Substitutions in a nanobody modelled against an ASCH domain protein

The target is an ASCH domain-containing protein from Actinomycetes, and the sequence used may represent one domain of it.

Target sequence: MTDVRALTIRQPWAALIAHGTKRVENRTWGTAWRDTLLIHAAKQADPYPASVTLVDGADVRSSIIAVATLADIHVCNGKCSPWAEAGCHHWVLSDVRPLAEPVLCKGAQGLWRPHLTQDARRDLHIDFPEGDQSDD

Starting nanobody (VHH) sequence: QVQLVETGGGLVQPGGSLRLSCTASGFSLSLFLMTWYRQAPGKQRELVAVININGSRTNYTDSVRGRFTISRDNTKNMVYLQMNSLKPEDTAVYYCNVLLTKSWGQGTQVTVSS

This is the structural model for those sequences.
């Protein structure tokens, strides 16, 4: 059974991962864990300009919205991606697959373990040992 | 390394026009929503315009709407700001940026003075 964890991310950043090209998430901490990471849209959104209404899916809250792979974490001067901030741990995401339907659930702080039903795990394609959802 | 470089600023009389250019290196602009910001002396940086990935949707701050036009050429990895009917209050350093990021270039100075 795949060791699946989730990361709760405020909008619009979660939608930029799921439906845009954001592949670096900035955090003050890292981990050695590398596996399937669920992208969870937080209950609260960050304040942002009205122009951000151009971002598809940014209104979704309290839901898993994408499946990704946590491929790498490193620290650099912030020039590895337009999304990277200097002095942060840069969580590098690959193989991002947005869900056709968001899965409503509460989030948690840090890197957390979602309580998923067997139906949810099947619908998310989590229990395939050779994940080929990495077509991106 | 990712970089954004703004060009095309200068001194112009009120009512004049300028065209600013933004060139990206180290990444493809075609994947990002792009913005122009400006910062006048002693003021905070403010959003001027935003454009979506394929250029089909744009938005502007009220003080420039109808006078400024943001556009992009993804084949050249460039974003533009056409500034018409310039006013002294448009005097500022202008920056292009990827929407919602903190990666800033040096900017280009626009001065509107008689």
């Amino acid at each position: 059974m795949t060791d699946v964890r989730a990361l709760t991310i405020r909008q619009p950043w979660a939608a930029l991962i799921a439906h845009g090209t954001k592949r670096v998430e900035n955090r003050t901490w890292g981990t050695a864990w590398r596996d399937t990471l669920l992208i969870h849209a937080a209950k609260q959104a960050d304040p942002y300009p009205a122009s951000v209404t151009l971002v598809d899916g940014a209104d979704v809250r309290s839901s898993i919205i994408a499946v990704a792979t946590l491929a790498d974490i490193h620290v650099c001067n912030g020039k590895c991606s337009p999304w990277a901030e200097a002095g942060c741990h840069h969580w590098v995401l690959s193989d991002v697959r947005p869900l056709a339907e968001p899965v409503l659930c509460k989030g948690a702080q840090g890197l957390w373990r979602p309580h998923l039903t067997q139906d949810a795990r099947r619908d998310l394609h989590i229990d395939f040992p050779e994940g080929d959802q990495s077509d991106d | 390394q990712v970089q954004l470089v703004e060009t095309g600023g200068g001194l112009v009389q009120p009512g004049g026009s300028l065209r600013l250019s933004c060139t990206a290196s180290g990444f493809s602009l075609s994947l990002f929503l792009m913005t122009w910001y400006r910062q006048a002396p002693g003021k905070q940086r403010e959003l001027v315009a935003v454009i979506n990935i394929n250029g089909s949707r744009t938005n502007y701050t009220d003080s420039v709407r109808g006078r400024f036009t943001i556009s992009r050429d993804n084949t050249k990895n460039m974003v533009y700001l056409q500034m018409n009917s310039l006013k002294p209050e448009d005097t500022a350093v202008y920056y292009c940026n990827v929407l919602l990021t903190k990666s800033w270039g040096q900017g280009t100075q626009v001065t509107v003075s008689s």

The site on the target comprises the helical residues W13 and L16, the strand residue N26, and the loop residues G20, T21, Y48, L54 to D56 and P82 to E85. All structures and outcomes described here are computed predictions, with no laboratory measurement behind them. Numbering is sequential along each chain and follows no antibody scheme. Each step makes substitutions in the nanobody and is compared with the working design, the best one up to that point.

Step 1 makes F32W in CDR1 of the starting nanobody, which cannot be placed reliably on the target, so F32 has no assignable contacts. Predicted affinity is lower. The variant also lacks a reliable placement, leaving no contacts to explain the difference, and the starting sequence is retained.

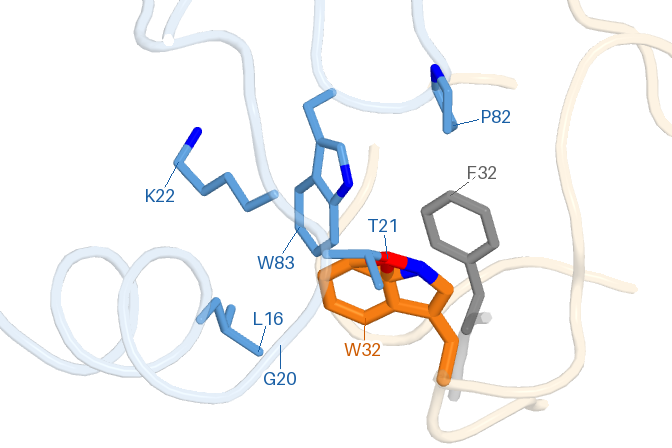
F32W near target L16, T21, P82 and W83, with the old side chain in gray, the new one in orange and target residues in blue. Throughout, dashed lines are the polar contacts of just the one model drawn; only those that persist from model to model count as bonds in the text.

Step 2 combines F32N with T101W in CDR3, again with no known contacts for the old residues. The result is a large predicted gain, and the pair enters the working design. The nanobody now has a defined pose, in which N32 hydrogen-bonds to target T21 and W101 lies against target P82 and W83. A short amide suits a threonine hydroxyl, and an indole offers a broad face to proline and tryptophan rings. Either or both could account for the gain.

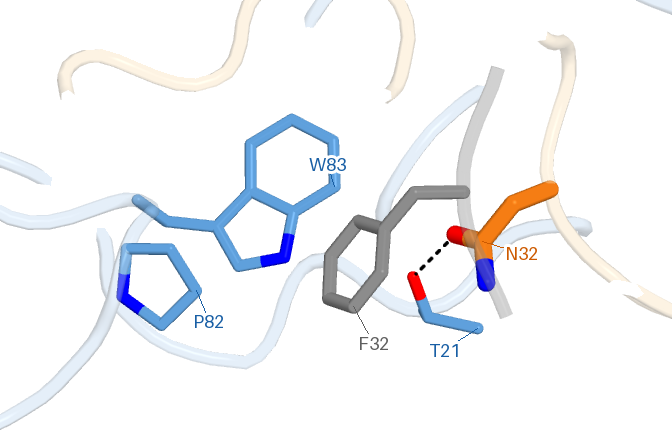
F32N shown with target T21, P82 and W83.

Step 3 makes L100I in CDR3, where the leucine contacts target W13, L16 and Y48. This is computed to be strongly unfavorable. The complex loses its defined pose, and the leucine stays. The two side chains are isomers, so shape is the likely cause: isoleucine branches at the β-carbon, placing bulk near the backbone, where there may be little room.

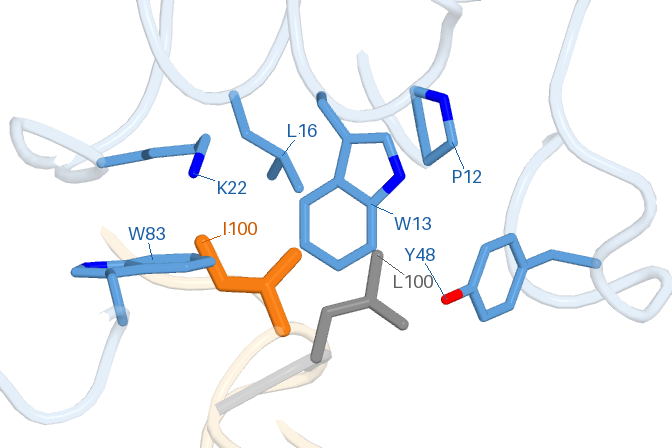
L100I laid onto the earlier design's pose, with target W13, L16, Y48 and W83.

Step 4 makes L31E in CDR1, replacing a leucine that grazes target G20 and T21. Predicted affinity is essentially unchanged, and the substitution is not adopted. The glutamate keeps a faint contact with T21. The position probably lies at the rim of the interface, where a charge can remain solvated.

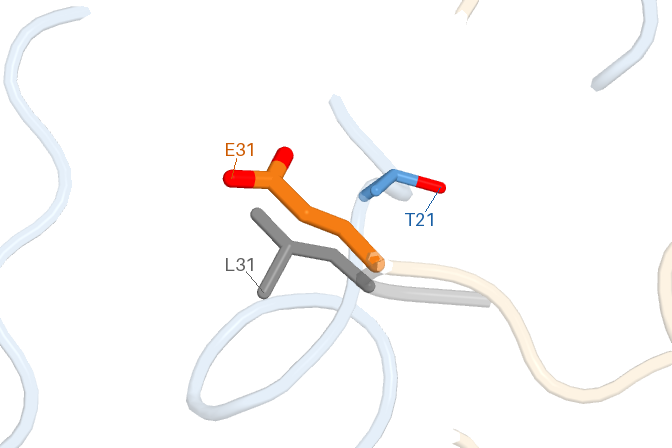
L31E beside target T21.

Step 5 makes T58K in CDR2, where the threonine has only a marginal contact with target L54. The change is computed to be about neutral. The lysine finds no consistent partner on the target and presumably faces solvent. The working design keeps T58.

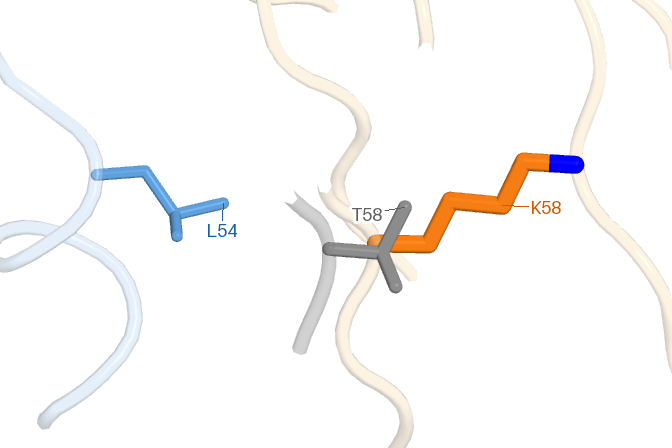
T58K beside target L54.

Step 6 tests L100V/K102Y in CDR3. L100 rests against target W13, L16 and Y48, while K102 touches target W83 and forms a main-chain hydrogen bond with the backbone of target P82. A large predicted loss follows. No dependable pose remains, and neither substitution is kept. Valine shares the β-branch of isoleucine and may cause the same difficulty, although the tyrosine could also contribute.

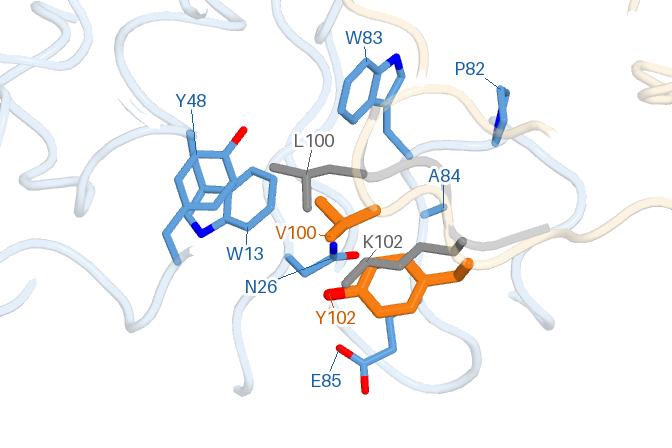
L100V/K102Y with target W13, Y48 and P82 to E85.

Step 7 makes R57H in CDR2. The arginine hydrogen-bonds to the backbone of target T53 and lies along target L54. Predicted affinity falls, so R57 is retained. The histidine loses the hydrogen bond and only brushes L54. It is probably too short to do what arginine does, covering a hydrophobic neighbor with its aliphatic stem while reaching a polar partner with its tip.

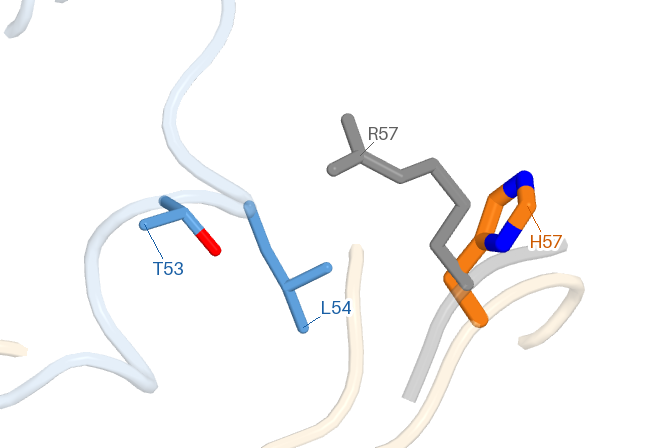
R57H with target T53 and L54.

Step 8 pairs N32Y with N59S in CDR2. N32 is hydrogen-bonded to target T21, and N59 lightly contacts target A50 and L54. Predicted affinity is much lower. The variant cannot be docked with confidence and is discarded. Replacing a small hydrogen-bonding amide with a ring is the more plausible cause, since neither phenylalanine nor tryptophan at position 32 gave a defined pose, but the serine is not tested separately.

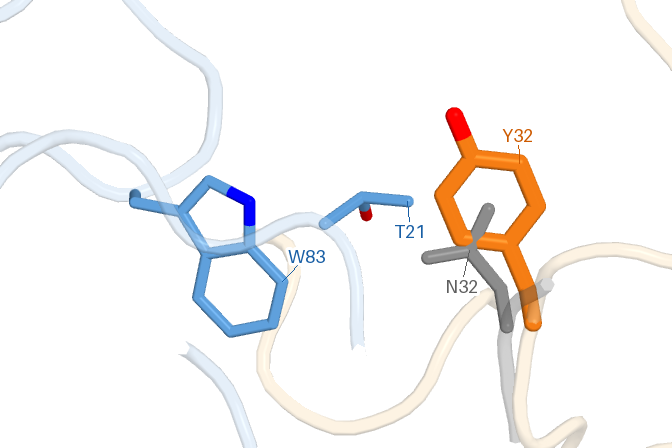
N32Y with target T21 and W83.

Step 9 makes L33T in CDR1, where the leucine presses against target L54 and V55. The substitution is computed to be favorable and joins the working design. The threonine only skims those residues. Elsewhere, nanobody L100 loses contact with target L16, and nanobody K102 loses both its backbone hydrogen bond to target P82 and its contact with target W83. These losses do not explain the gain, though a smaller side chain may let the nanobody settle with less strain.

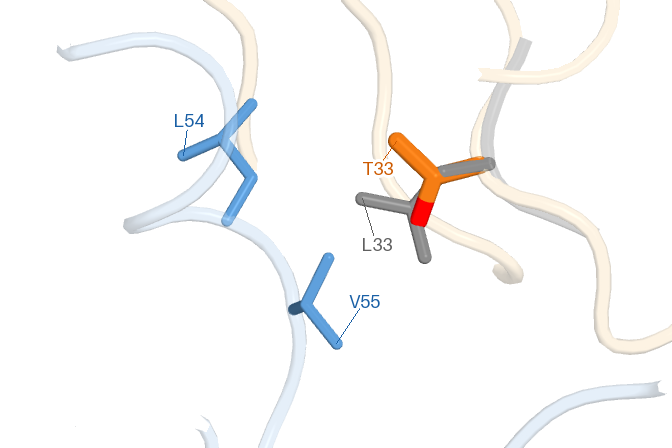
L33T with target L54 and V55.

Step 10 makes N32Q, lengthening by one methylene the side chain that hydrogen-bonds to target T21. The predicted loss is large, and N32 stays. The glutamine still touches T21 and bonds to it. Nanobody L31 gains contact with T21, while nanobody K102 regains its backbone bond to target P82 and gives up a salt bridge with target E85. The contacts do not clearly account for so large an effect. One possibility is that a longer amide reaches T21 only with strain.

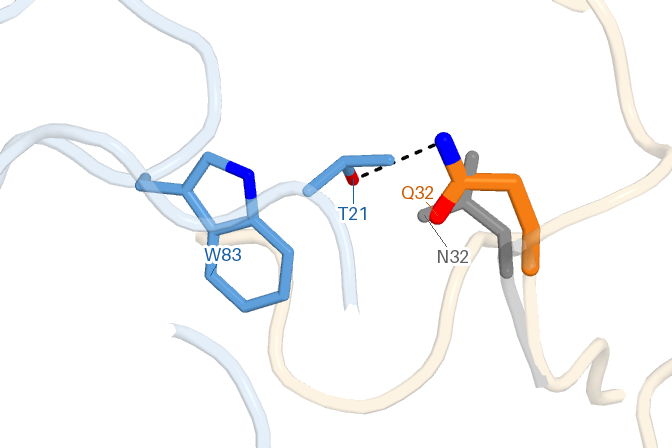
N32Q with target T21 and W83.

Step 11 makes L99K in CDR3, at a leucine that sits against target V52. The computed effect is strongly unfavorable. The pose becomes uncertain, and the leucine is kept. Lysine would bring a charge onto a nonpolar surface, probably at a desolvation cost that nothing nearby repays.

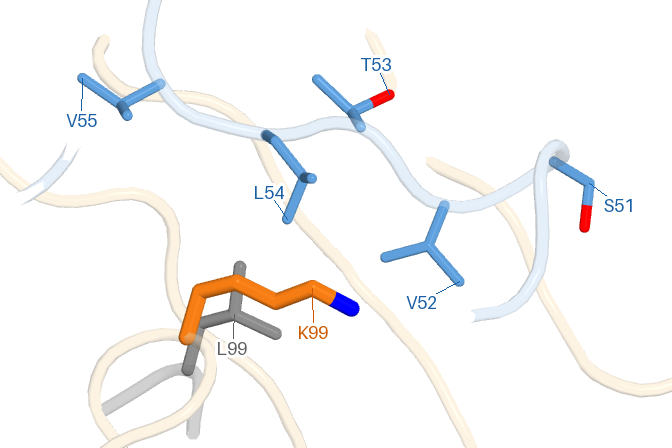
L99K with target residues S51 to V55.

Step 12 tests N59T/W101V. N59 has a slight contact with target L54, and W101 covers target P82 and W83. Predicted affinity drops sharply. The model no longer settles on a placement, and the pair is dropped. Valine offers far less surface than an indole, which makes position 101 the likelier source of the loss, although this step cannot separate the two substitutions.

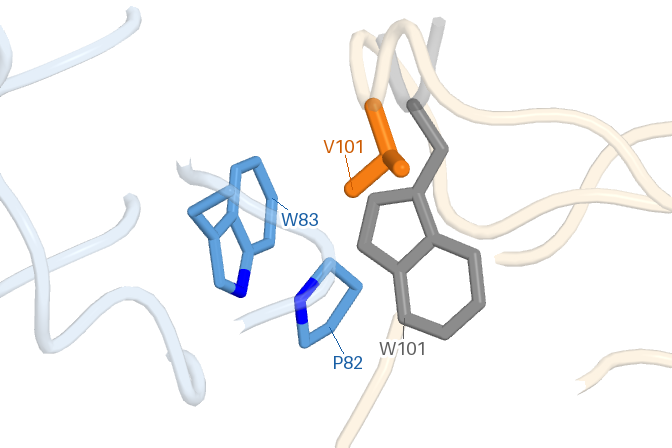
W101V with target P82 and W83.

Step 13 makes L100G, removing a side chain that now contacts only target W13. This gives a large predicted gain and becomes the working design. The glycine has just faint contacts with target W13 and W83, but other nanobody residues engage: L99 with target W13, L31 with target T21, and N52 with target L54. The salt bridge between nanobody K102 and target E85 is lost. The leucine may have been holding the surfaces apart, and the space or backbone freedom that glycine provides could allow a closer fit across all three CDRs.

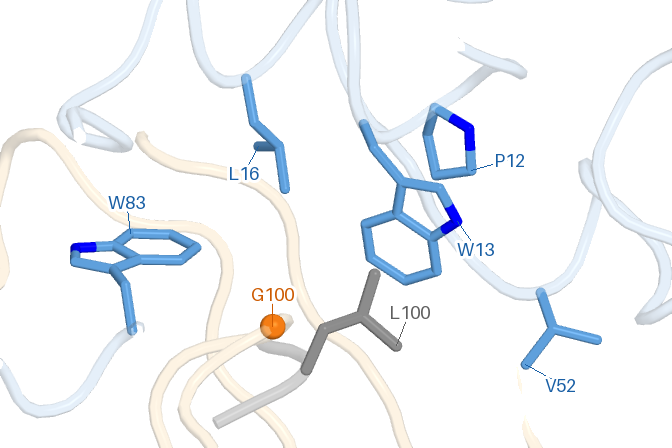
L100G with target P12, W13, L16, V52 and W83.

Step 14 makes G100I, at the glycine lying close to target W13 and W83. Predicted affinity is far lower. As in step 3, isoleucine leaves the complex without a credible pose, consistent with crowding near the CDR3 backbone. The glycine remains.

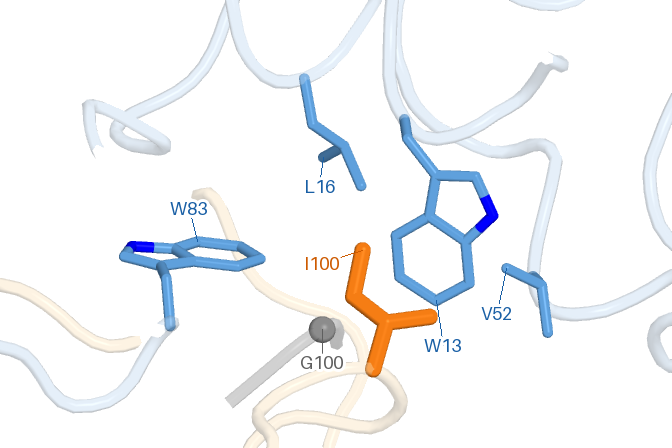
G100I with target W13, L16, V52 and W83.

Step 15 tests G100F/W101S, changing both the glycine near target W13 and W83 and the tryptophan on target P82 and W83. The pair is computed to be highly unfavorable and is not carried forward. F100 contacts target P12, W13, L16, Y48 and V52, and S101 touches target W83 and hydrogen-bonds to the backbone of target P82. However, the pose shifts. Nanobody Q1 and V2 meet target K79, V2 through a backbone hydrogen bond as well, and the contacts that L31, N52 and L99 gained in step 13 disappear. The phenyl ring may be displacing the nanobody despite its extensive contacts, but removal of the indole could equally explain the loss.

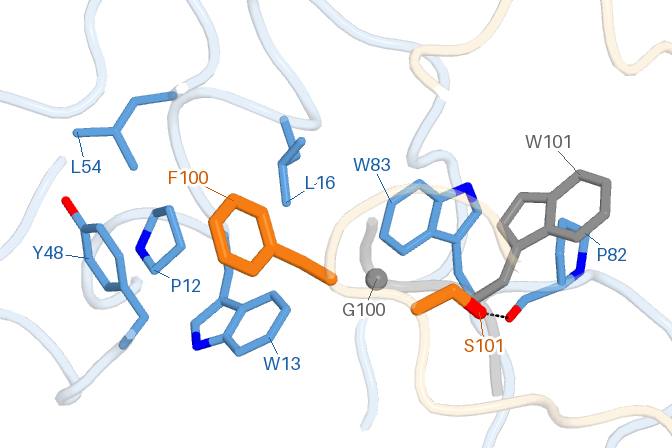
G100F/W101S with target P12, W13, L16, Y48, P82 and W83.

Step 16 makes W101T alone, returning the residue that covers target P82 and W83 to its starting identity. There is a large predicted loss, so W101 is retained. The threonine still touches both partners, but nanobody L99 leaves target W13. Nanobody K102 gains a salt bridge with target E85 while losing its backbone bond to target P82 and its contact with target A84. This step isolates the value of the tryptophan, which probably both buries surface and holds its CDR3 neighbors in position.

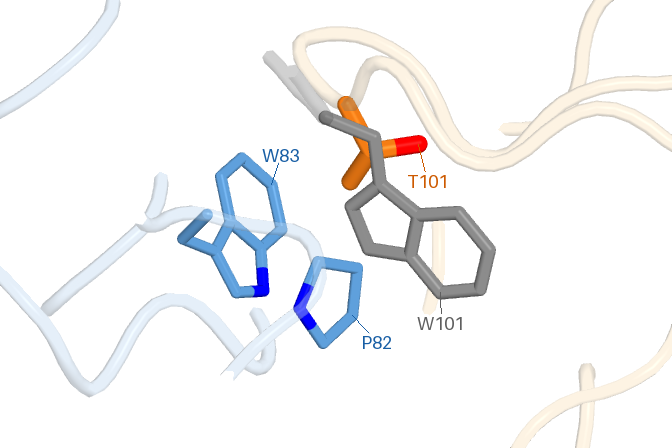
W101T with target P82 and W83.

Step 17 pairs T33N with V50S in CDR2. T33 lightly touches target L54 and V55, and V50 rests on target L54. Predicted affinity hardly moves, and the working design stands. Both new residues contact L54, suggesting that this patch accepts compact polar side chains, although opposing effects could be cancelling.

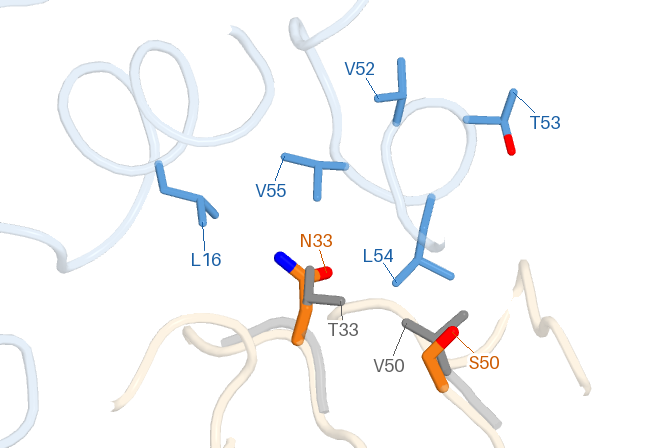
T33N/V50S with target L16 and V52 to V55.

The best design overall is the one reached in step 13, which carries F32N/L33T/L100G/T101W. Its interface is modelled with confidence, and its predicted affinity is far higher than that of the starting nanobody.

Final sequence: QVQLVETGGGLVQPGGSLRLSCTASGFSLSLNTMTWYRQAPGKQRELVAVININGSRTNYTDSVRGRFTISRDNTKNMVYLQMNSLKPEDTAVYYCNVLGWKSWGQGTQVTVSS

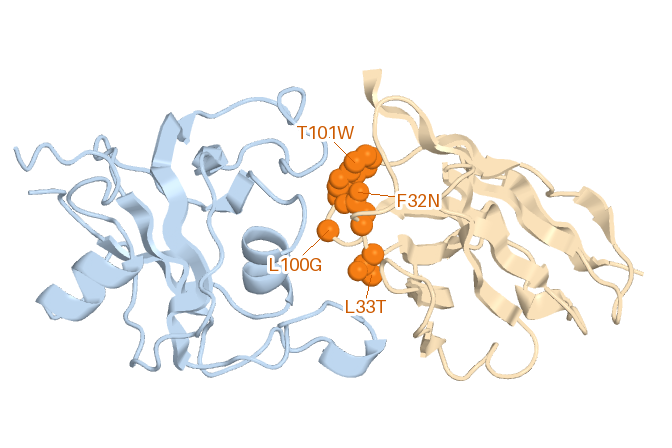
The whole final complex, with the target in pale blue, the nanobody in pale orange and the side chains that differ from the start as orange spheres.

The predictions favor an interface centered on CDR3, with hydrophobic L99 against target W13 and L16, glycine at position 100, and the large aromatic W101 on target P82 and W83. Nanobody V98 and framework V2 add to the contact with W83 and P82, respectively, and framework L47 meets target Y48. Nanobody K102 bonds through its backbone to target P82 and lies along target A84 and E85, but a salt bridge to E85 does not track with predicted affinity. On either side, the predictions favor the short amide of N32 at target T21 and the long, basic R57, which in the final model contacts target L54 and forms a salt bridge with target D56. Nanobody V50 and N52 also surround L54, and nearby position 33 does better with threonine than with leucine. Positions 31 and 58 appear tolerant. The predictions disfavor lysine at 99, β-branched and probably other bulky side chains at 100, small residues at 101, histidine at 57, and a longer amide or an aromatic ring at 32.